Designing a minibinder against a CHRD domain-containing protein

A phenylalanine sits on a strand of the target, a CHRD domain-containing protein from Litoribacter, between a proline-bearing loop and a short helical stretch. The starting design, a minibinder of 93 residues, lays its third strand alongside that target strand and its third helix against the neighbouring surface. All structures and effects on binding described here are inferred by computation, not observed in experiments.

Target sequence: MKSLYPLSLLLALFIFSACETDDDPAPEQFEVSYDMVPVDDSGVSGTVTINNDLIRDIYITVQLQGTEAGRSYPLSINNASEHLDWPDVIELNPIDGEGRSETNVTQINGLQTSIEEWLSLDGLVLVHESQDSLQNHLSIGYLGSTDPNVPGGL

Starting binder: SLEEVRRRLSEIFSYYKPKLEEIARRTGNEVTQTPNTLEMRRKPKPPKPPAGPASLKVTVDTELLSRYSEEGIDRFFERLRRRLDRIVEILSR

Computed backbone of the complex, before any changes:
Amino acid sequence: MKSLYPLSLLLALFIFSACETDDDPAPEQFEVSYDMVPVDDSGVSGTVTINNDLIRDIYITVQLQGTEAGRSYPLSINNASEHLDWPDVIELNPIDGEGRSETNVTQINGLQTSIEEWLSLDGLVLVHESQDSLQNHLSIGYLGSTDPNVPGGL
Amino acid sequence: SLEEVRRRLSEIFSYYKPKLEEIARRTGNEVTQTPNTLEMRRKPKPPKPPAGPASLKVTVDTELLSRYSEEGIDRFFERLRRRLDRIVEILSR
């Protein structure tokens, strides 16, 4: 009678799953944008955007102008927030050959994030020259209360 | 109904618009409301970029929301109000 027990268990699991409504599309869309400004004479500028989608995933999208076509650049966030228990450095997907990056940031270290948390983050979005030259930045975005007119962004 | 959703959304956006306008005066932003969006956006050509986002935009798909049950619509607006309270707190720092 081995098949009868597995069938009953599957039916119970199916009924339980059918009662969940977390899959409903999100009627609300939040979009937050910051400027990306060139470092020195790099000529690399653009926009970093943080938004949710219909299934409540959260994305960070960077679109740059002035990058070299076909070249990839490392991209990261330096987190200076005291109120967020997130890593000091958050790696994002690299800028691609068309000057774009999109990273799913719905979870950080397995913890669900929110637009509100990202809006509250103090720190820098950094476009790096290459993996071998991470200290050389081409473009910077200033997040939260970070002041672009103060060295170090504090 | 769609008309009810639009009315309730207008009430909430109208409540929060002046709160965002107070923040916008400090940051060089301006606030715009349409029937389904509330947006704070940096004015063109500021002399120095101020701290904070260049824009923040909240959009609600009112046709999608209007298909929810009455209970689902109530839960949505309670959630939206809590989130807008939180956003205003963050931007007011």

Each mutant carries one replacement in the binder and is compared with the best design so far, initially the starting design.

Mutant 1. Lys57 to Gln alters the binder's third strand, where the lysine forms a backbone hydrogen bond with target Glu31. Introducing it leaves predicted affinity essentially unchanged, and it is not kept. Glutamine makes the same bond, probably because pairing between strands uses main-chain atoms that both residues share.

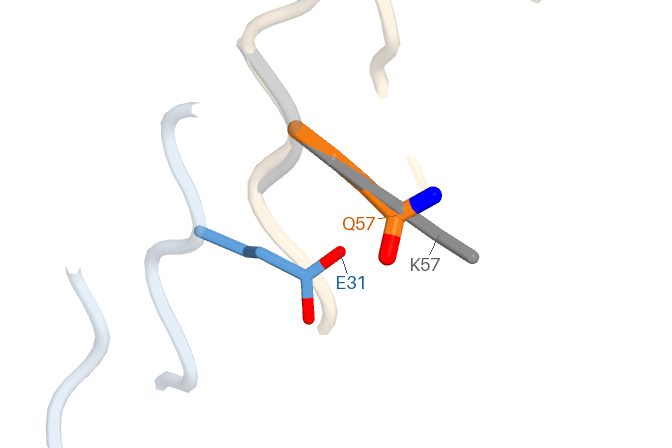
Lys57 to Gln beside target Glu31, with the old side chain gray, the new one orange and target residues blue. Here and below, any dashes link polar atoms that lie close in one sampled model; some don't hold up in repeat predictions, and the text doesn't count them.

Mutant 2. Arg93 to Glu reverses the charge of the binder's last residue, which forms a salt bridge with target Asp122, rests against Ser120 and hydrogen-bonds to its backbone. For predicted binding the replacement is neutral, so Arg93 stays. The glutamate holds no steady contact, while binder Tyr68 gains one with target Asp24. Chain ends are often mobile and well solvated, which may make these terminal interactions worth little.

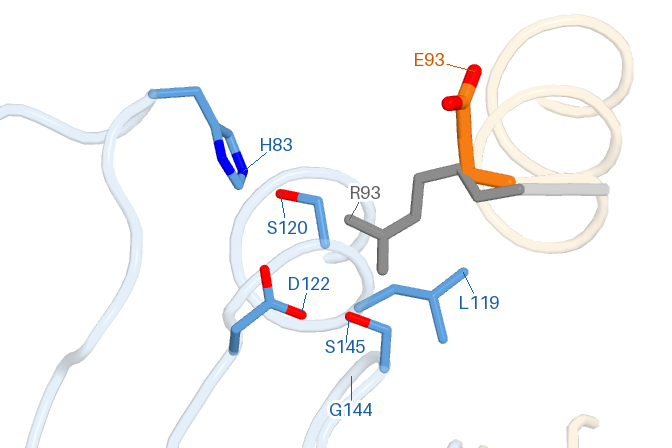
Arg93 to Glu, with target Leu119, Ser120 and Asp122 among the residues shown.

Mutant 3. Val58 to Glu changes a binder strand residue that lies against target Phe30. The predicted comparison favors the best design so far by a wide margin. The mutant cannot be placed on the target with confidence, so its contacts are unknown. A likely cause is the cost of stripping water from a carboxylate to set it against an aromatic ring.

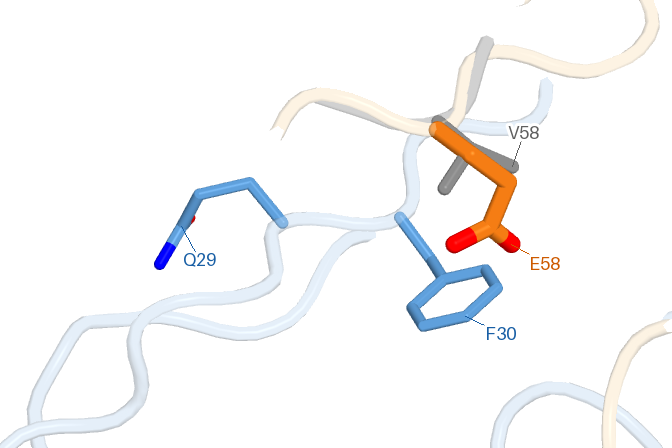
Val58 to Glu near target Gln29 and Phe30, with the mutant laid onto the earlier design's pose.

Mutant 4. Glu63 to Asp shortens a side chain in the binder's second helix that has no steady contact with the target. According to the model, binding is unaffected, and Glu63 remains. Aspartate keeps the charge and also stays clear of the target, so the interface presumably feels little difference.

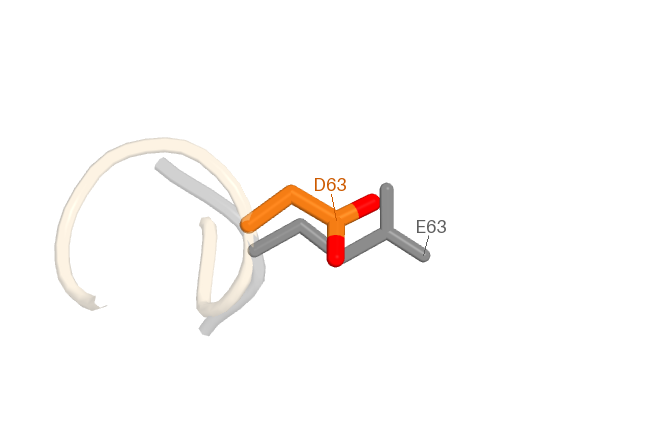
Glu63 to Asp, with no target residue close enough to be drawn.

Mutant 5. Phe76 to Val removes a ring from the binder's third helix that touches target Pro27 and Glu28. Introducing it leaves predicted affinity about the same, and it is not adopted. Valine reaches only Pro27. Binder Val60 now meets Glu28, while binder Leu56 loses target Val32 and Leu119. The interface seems able to resettle around a smaller nonpolar residue here.

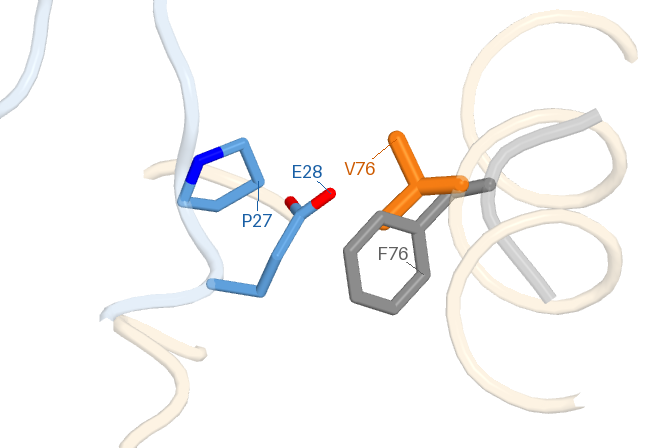
Phe76 to Val beside target Pro27 and Glu28.

Mutant 6. Arg93 to Leu puts a nonpolar side chain in place of the binder arginine that engages target Ser120 and Asp122. As far as predicted binding goes, this is neutral, and the arginine is retained. Like glutamate, leucine finds no lasting partner. Two very different residues shed the same contacts without evident cost, suggesting that this salt bridge is dispensable.

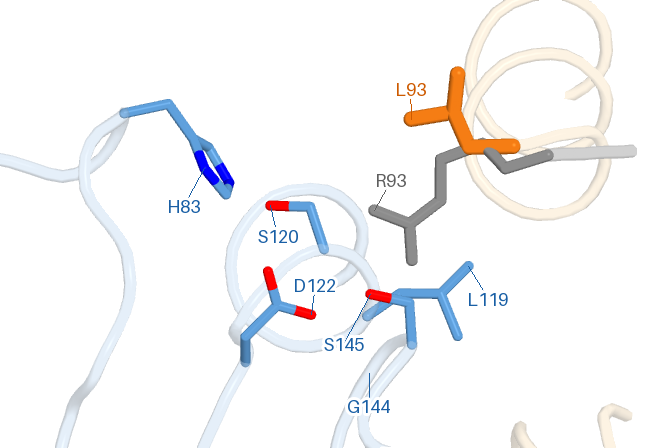
Arg93 to Leu, shown with target residues including Leu119, Ser120 and Asp122.

Mutant 7. Val60 to His enlarges a binder strand residue that only grazes target Pro27 and Glu28. In predicted binding, the best design so far holds a large advantage. Histidine does lie against Glu28, but binder Phe76 loses that contact. Also lost are the hydrogen bonds from binder Tyr68 and Gly52 to the backbones of target Pro25 and Gly144, respectively. The bulkier, more polar ring probably crowds a space that valine fits.

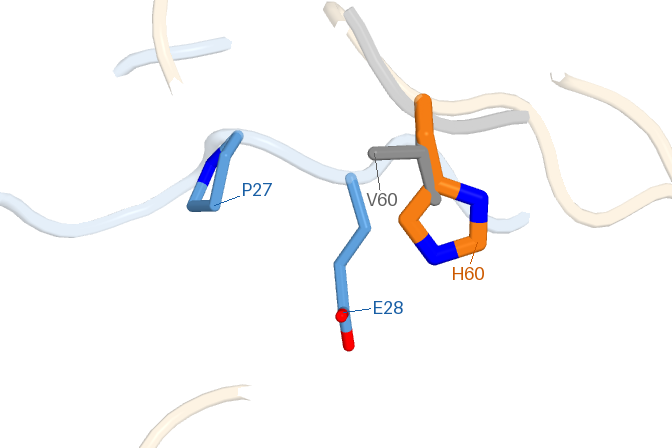
Val60 to His next to target Pro27 and Glu28.

Mutant 8. Ile90 to Arg alters the binder's third helix where it meets target Glu116, Leu119 and Ser120. According to the model, binding decreases sharply, so Ile90 stays. Arginine touches only Ser120, binder Leu56 and Leu91 both lose Leu119, and the bond between binder Gly52 and target Gly144 disappears. Although an arginine might seem to suit the acidic surroundings, the position apparently needs a nonpolar side chain to hold the cluster around Leu119 together.

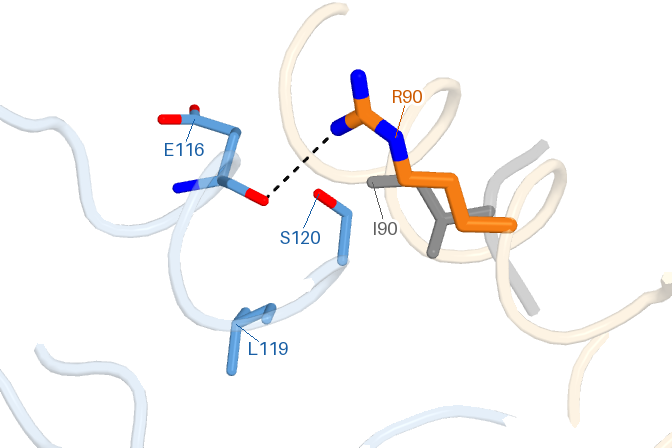
Ile90 to Arg facing target Glu116, Leu119 and Ser120.

Mutant 9. Pro50 to Val changes a residue in the binder's proline-rich loop that makes no steady target contact. Introducing it increases predicted affinity, and this mutant becomes the best design so far. Valine only brushes target Pro148, but binder Pro49 now settles against that residue, while the bond from binder Gly52 to target Gly144 is lost. Removing proline's backbone constraint may let the loop lie more favorably, though the contacts alone do not establish this.

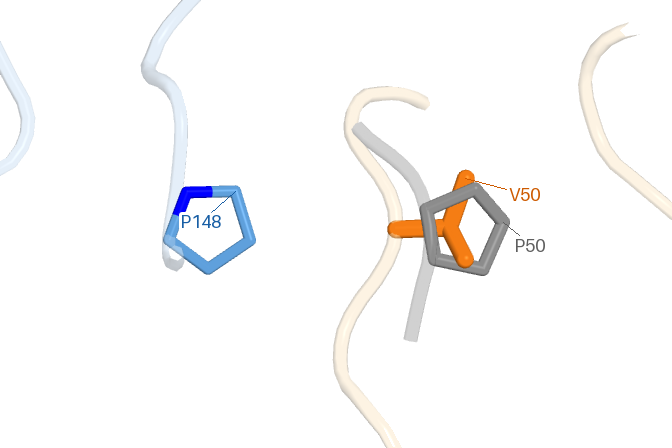
Pro50 to Val near target Pro148.

Mutant 10. Phe76 to Tyr, made with Val50 now in place, adds a hydroxyl to the binder ring that touches target Pro27 and Glu28. For predicted binding it is detrimental, and it is dropped. Tyrosine hydrogen-bonds to Glu28 but no longer lies against Pro27. Binder Leu64, Tyr68 and Arg83 lose their packing with target Pro25, Pro27 and Glu116, respectively. Since valine is tolerated here, the trouble is probably the added length and polarity, with one hydrogen bond failing to repay the disturbed packing.

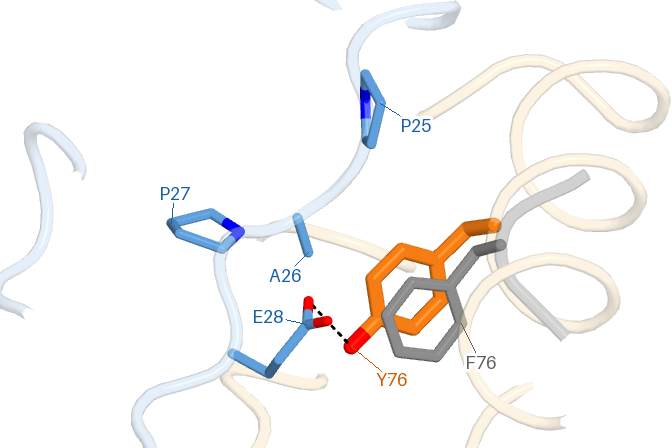
Phe76 to Tyr alongside target Pro25, Ala26, Pro27 and Glu28.

Mutant 11. Lys57 to Arg keeps the positive charge on the binder residue whose backbone pairs with target Glu31. Against the best design so far, the predicted result is a tie, and Lys57 remains. Arginine preserves the backbone bond and adds a salt bridge to Glu31. With lysine, glutamine and arginine all faring alike, the main chain seems to do the work. Exposed ion pairs often add little because water competes for both charges.

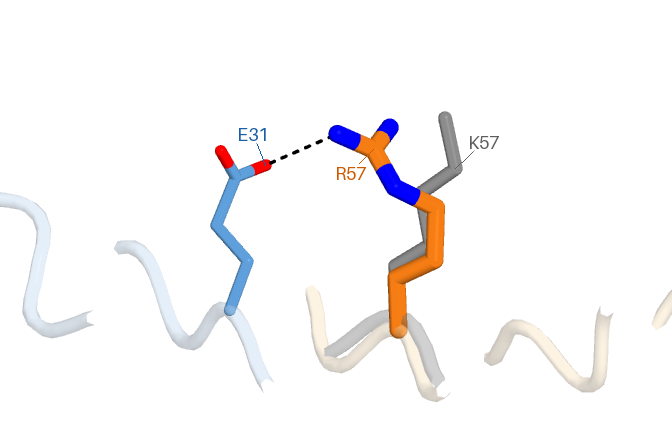
Lys57 to Arg beside target Glu31.

Mutant 12. Ala54 to Pro changes the start of the binder's third strand, where alanine forms a backbone hydrogen bond with target Ser33 and touches Tyr34. According to the model, binding falls steeply, and the mutant is set aside. Proline contacts Val32 and Tyr34, but the Ser33 bond is gone. Binder Pro53 loses those same two partners and Pro49 loses target Pro148, though Ala51 gains target Tyr142. Proline has no amide hydrogen and restricts the backbone, which likely spoils the strand pairing and displaces the preceding loop.

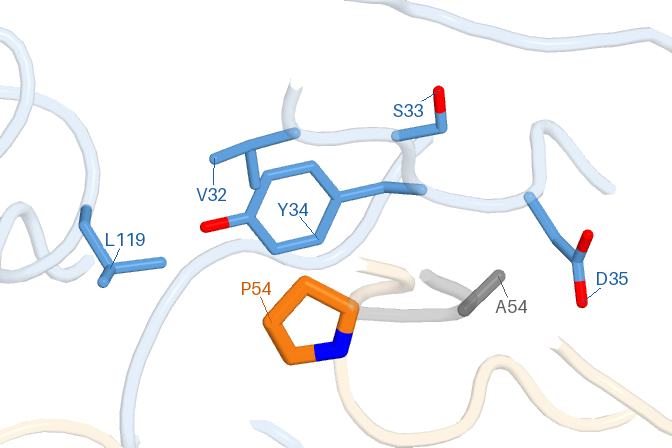
Ala54 to Pro with target Val32, Ser33, Tyr34, Asp35 and Leu119.

Mutant 13. Ala54 to Gln puts a longer, polar side chain at the same binder position, next to target Ser33 and Tyr34. Introducing it raises predicted affinity, and it joins Val50 in the best design so far. Glutamine keeps both of alanine's interactions and extends to Asp35, and binder Gly52 regains its backbone bond with target Gly144. The gain plausibly comes from covering more surface while, unlike proline, leaving the strand pairing intact.

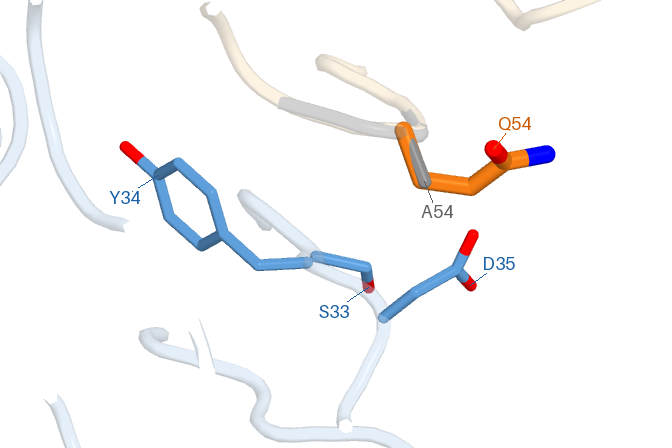
Ala54 to Gln beside target Ser33, Tyr34 and Asp35.

Mutant 14. Tyr15 to Glu, made on the design carrying Val50 and Gln54, alters a residue in the binder's first helix with no steady target contact. Its predicted effect on binding is neutral, and it is not kept. Glutamate makes no contact either, probably because the position is too far away. Binder Pro49 picks up target Val37, with no evident benefit.

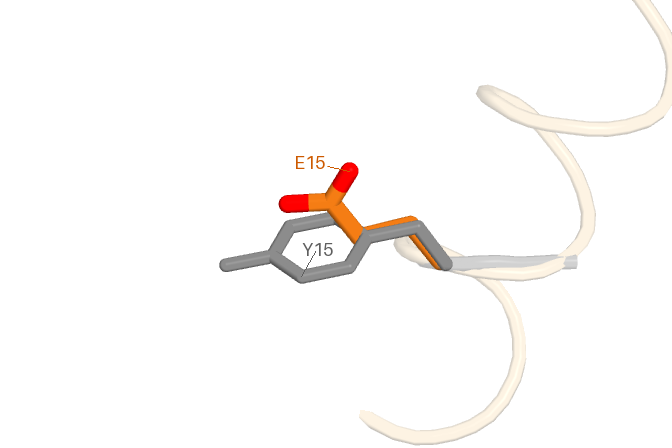
Tyr15 to Glu, with no target residue near enough to be shown.

Mutant 15. Ile23 to Val trims another residue of the binder's first helix that does not engage the target. The predicted advantage goes to the best design so far, so Ile23 stays. Valine also makes no contact, leaving the result unexplained by the interface. Poorer packing within the binder, or valine's weaker preference for helices, could be responsible.

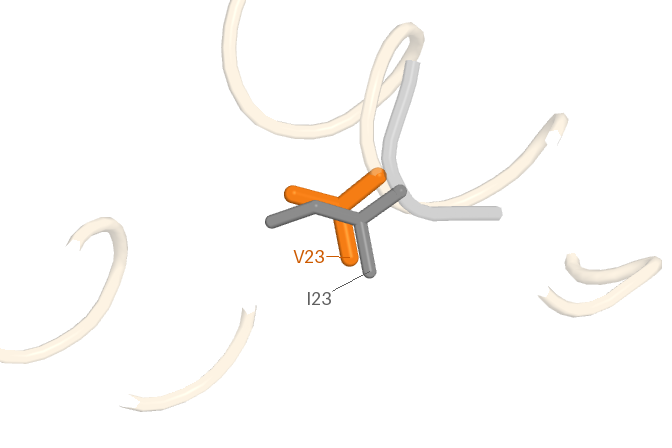
Ile23 to Val, with no target residue within drawing range.

Mutant 16. Lys48 to Arg exchanges one basic residue for another in the binder's proline-rich loop, where the lysine has no steady partner on the target. According to the model, binding decreases, and Lys48 is retained. Arginine has no steady partner either, so the contacts do not account for the loss.

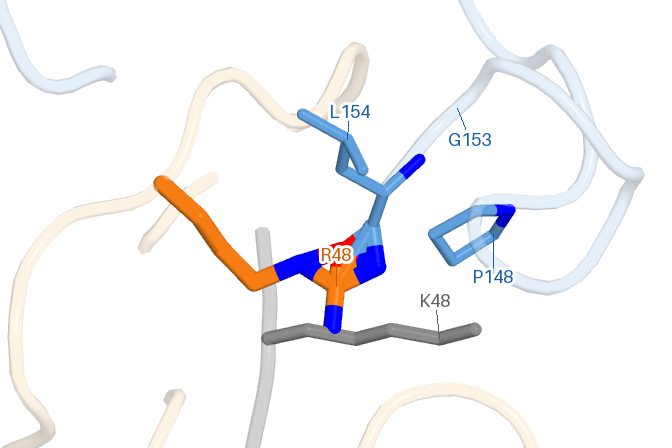
Lys48 to Arg near target Pro148, Gly153 and Leu154, with the old binder laid onto the new pose.

Mutant 17. Ser1 to Gly removes the side chain of the binder's first residue, which lies away from the target. Introducing it leaves predicted affinity much as it is, and it is not carried forward. Glycine touches nothing on the target, and extra flexibility at a distant chain end probably matters little.

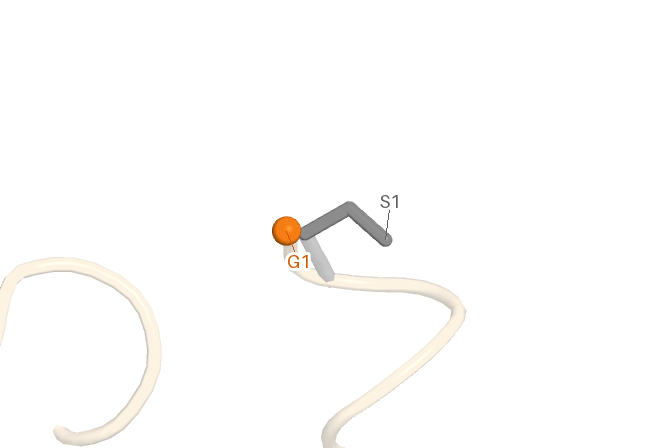
Ser1 to Gly, with no target residue close enough to appear.

Mutant 18. Arg83 to Tyr changes a residue in the binder's third helix that forms salt bridges with target Glu28 and Glu116 and lies against Phe30 and Glu116. For predicted binding it is strongly detrimental, so Arg83 stays. Tyrosine keeps the packing and adds Ile115, and binder Asp61 gains packing with target Pro27, but both salt bridges vanish. The extra contact apparently cannot make up for removing a positive charge from between two carboxylates.

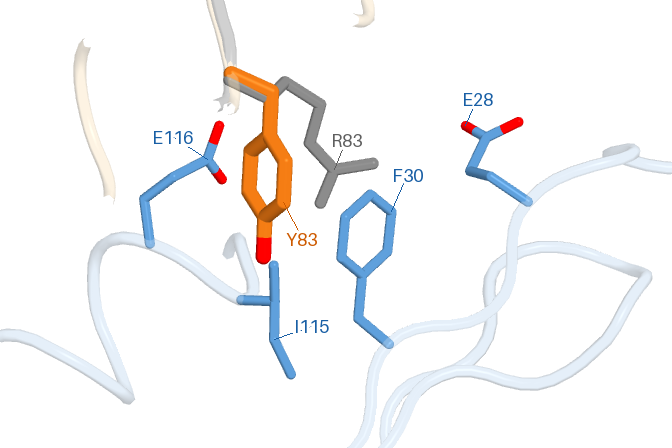
Arg83 to Tyr among target Glu28, Phe30, Ile115 and Glu116.

The best design overall is mutant 13, which combines Pro50 to Val with Ala54 to Gln. It is predicted to bind far better than the starting design, and its interface is modelled with confidence.

Final binder: SLEEVRRRLSEIFSYYKPKLEEIARRTGNEVTQTPNTLEMRRKPKPPKPVAGPQSLKVTVDTELLSRYSEEGIDRFFERLRRRLDRIVEILSR

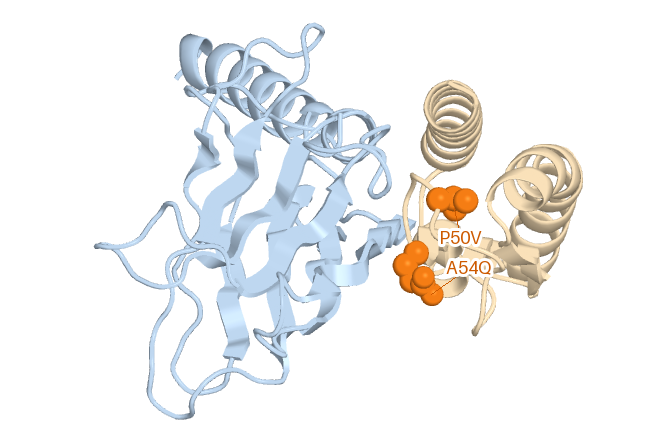
The whole final complex, with the target pale blue, the binder pale orange and the side chains that differ from the start as orange spheres.

What this target wants, according to the predictions, is first an unbroken partner strand. Binder positions 54, 55, 57 and 59 pair through their backbones with target Ser33, Glu31 and Gln29. Position 54 favors glutamine, which reaches Tyr34 and Asp35, and should not be proline, while position 57 accepts several long polar side chains. In the preceding loop, valine is favored over proline at 50.

The predictions also favor nonpolar side chains around target Phe30 and Leu119. Val58 and Ile90 belong to this cluster, together with the untested Leu56, Ile87 and Leu91, and the charged replacements tried at 58 and 90 are very costly. Near target Pro27 and Glu28, the preference is for a compact valine at 60 and phenylalanine or valine at 76, avoiding histidine and tyrosine, respectively.

Positive charge is favored at position 83, where arginine bridges target Glu28 and Glu116, whereas salt bridges from 57 and 93 make little predicted difference. Finally, a residue without target contacts is not always free to change, since the predictions favor keeping Ile23 and Lys48 over even their close chemical relatives.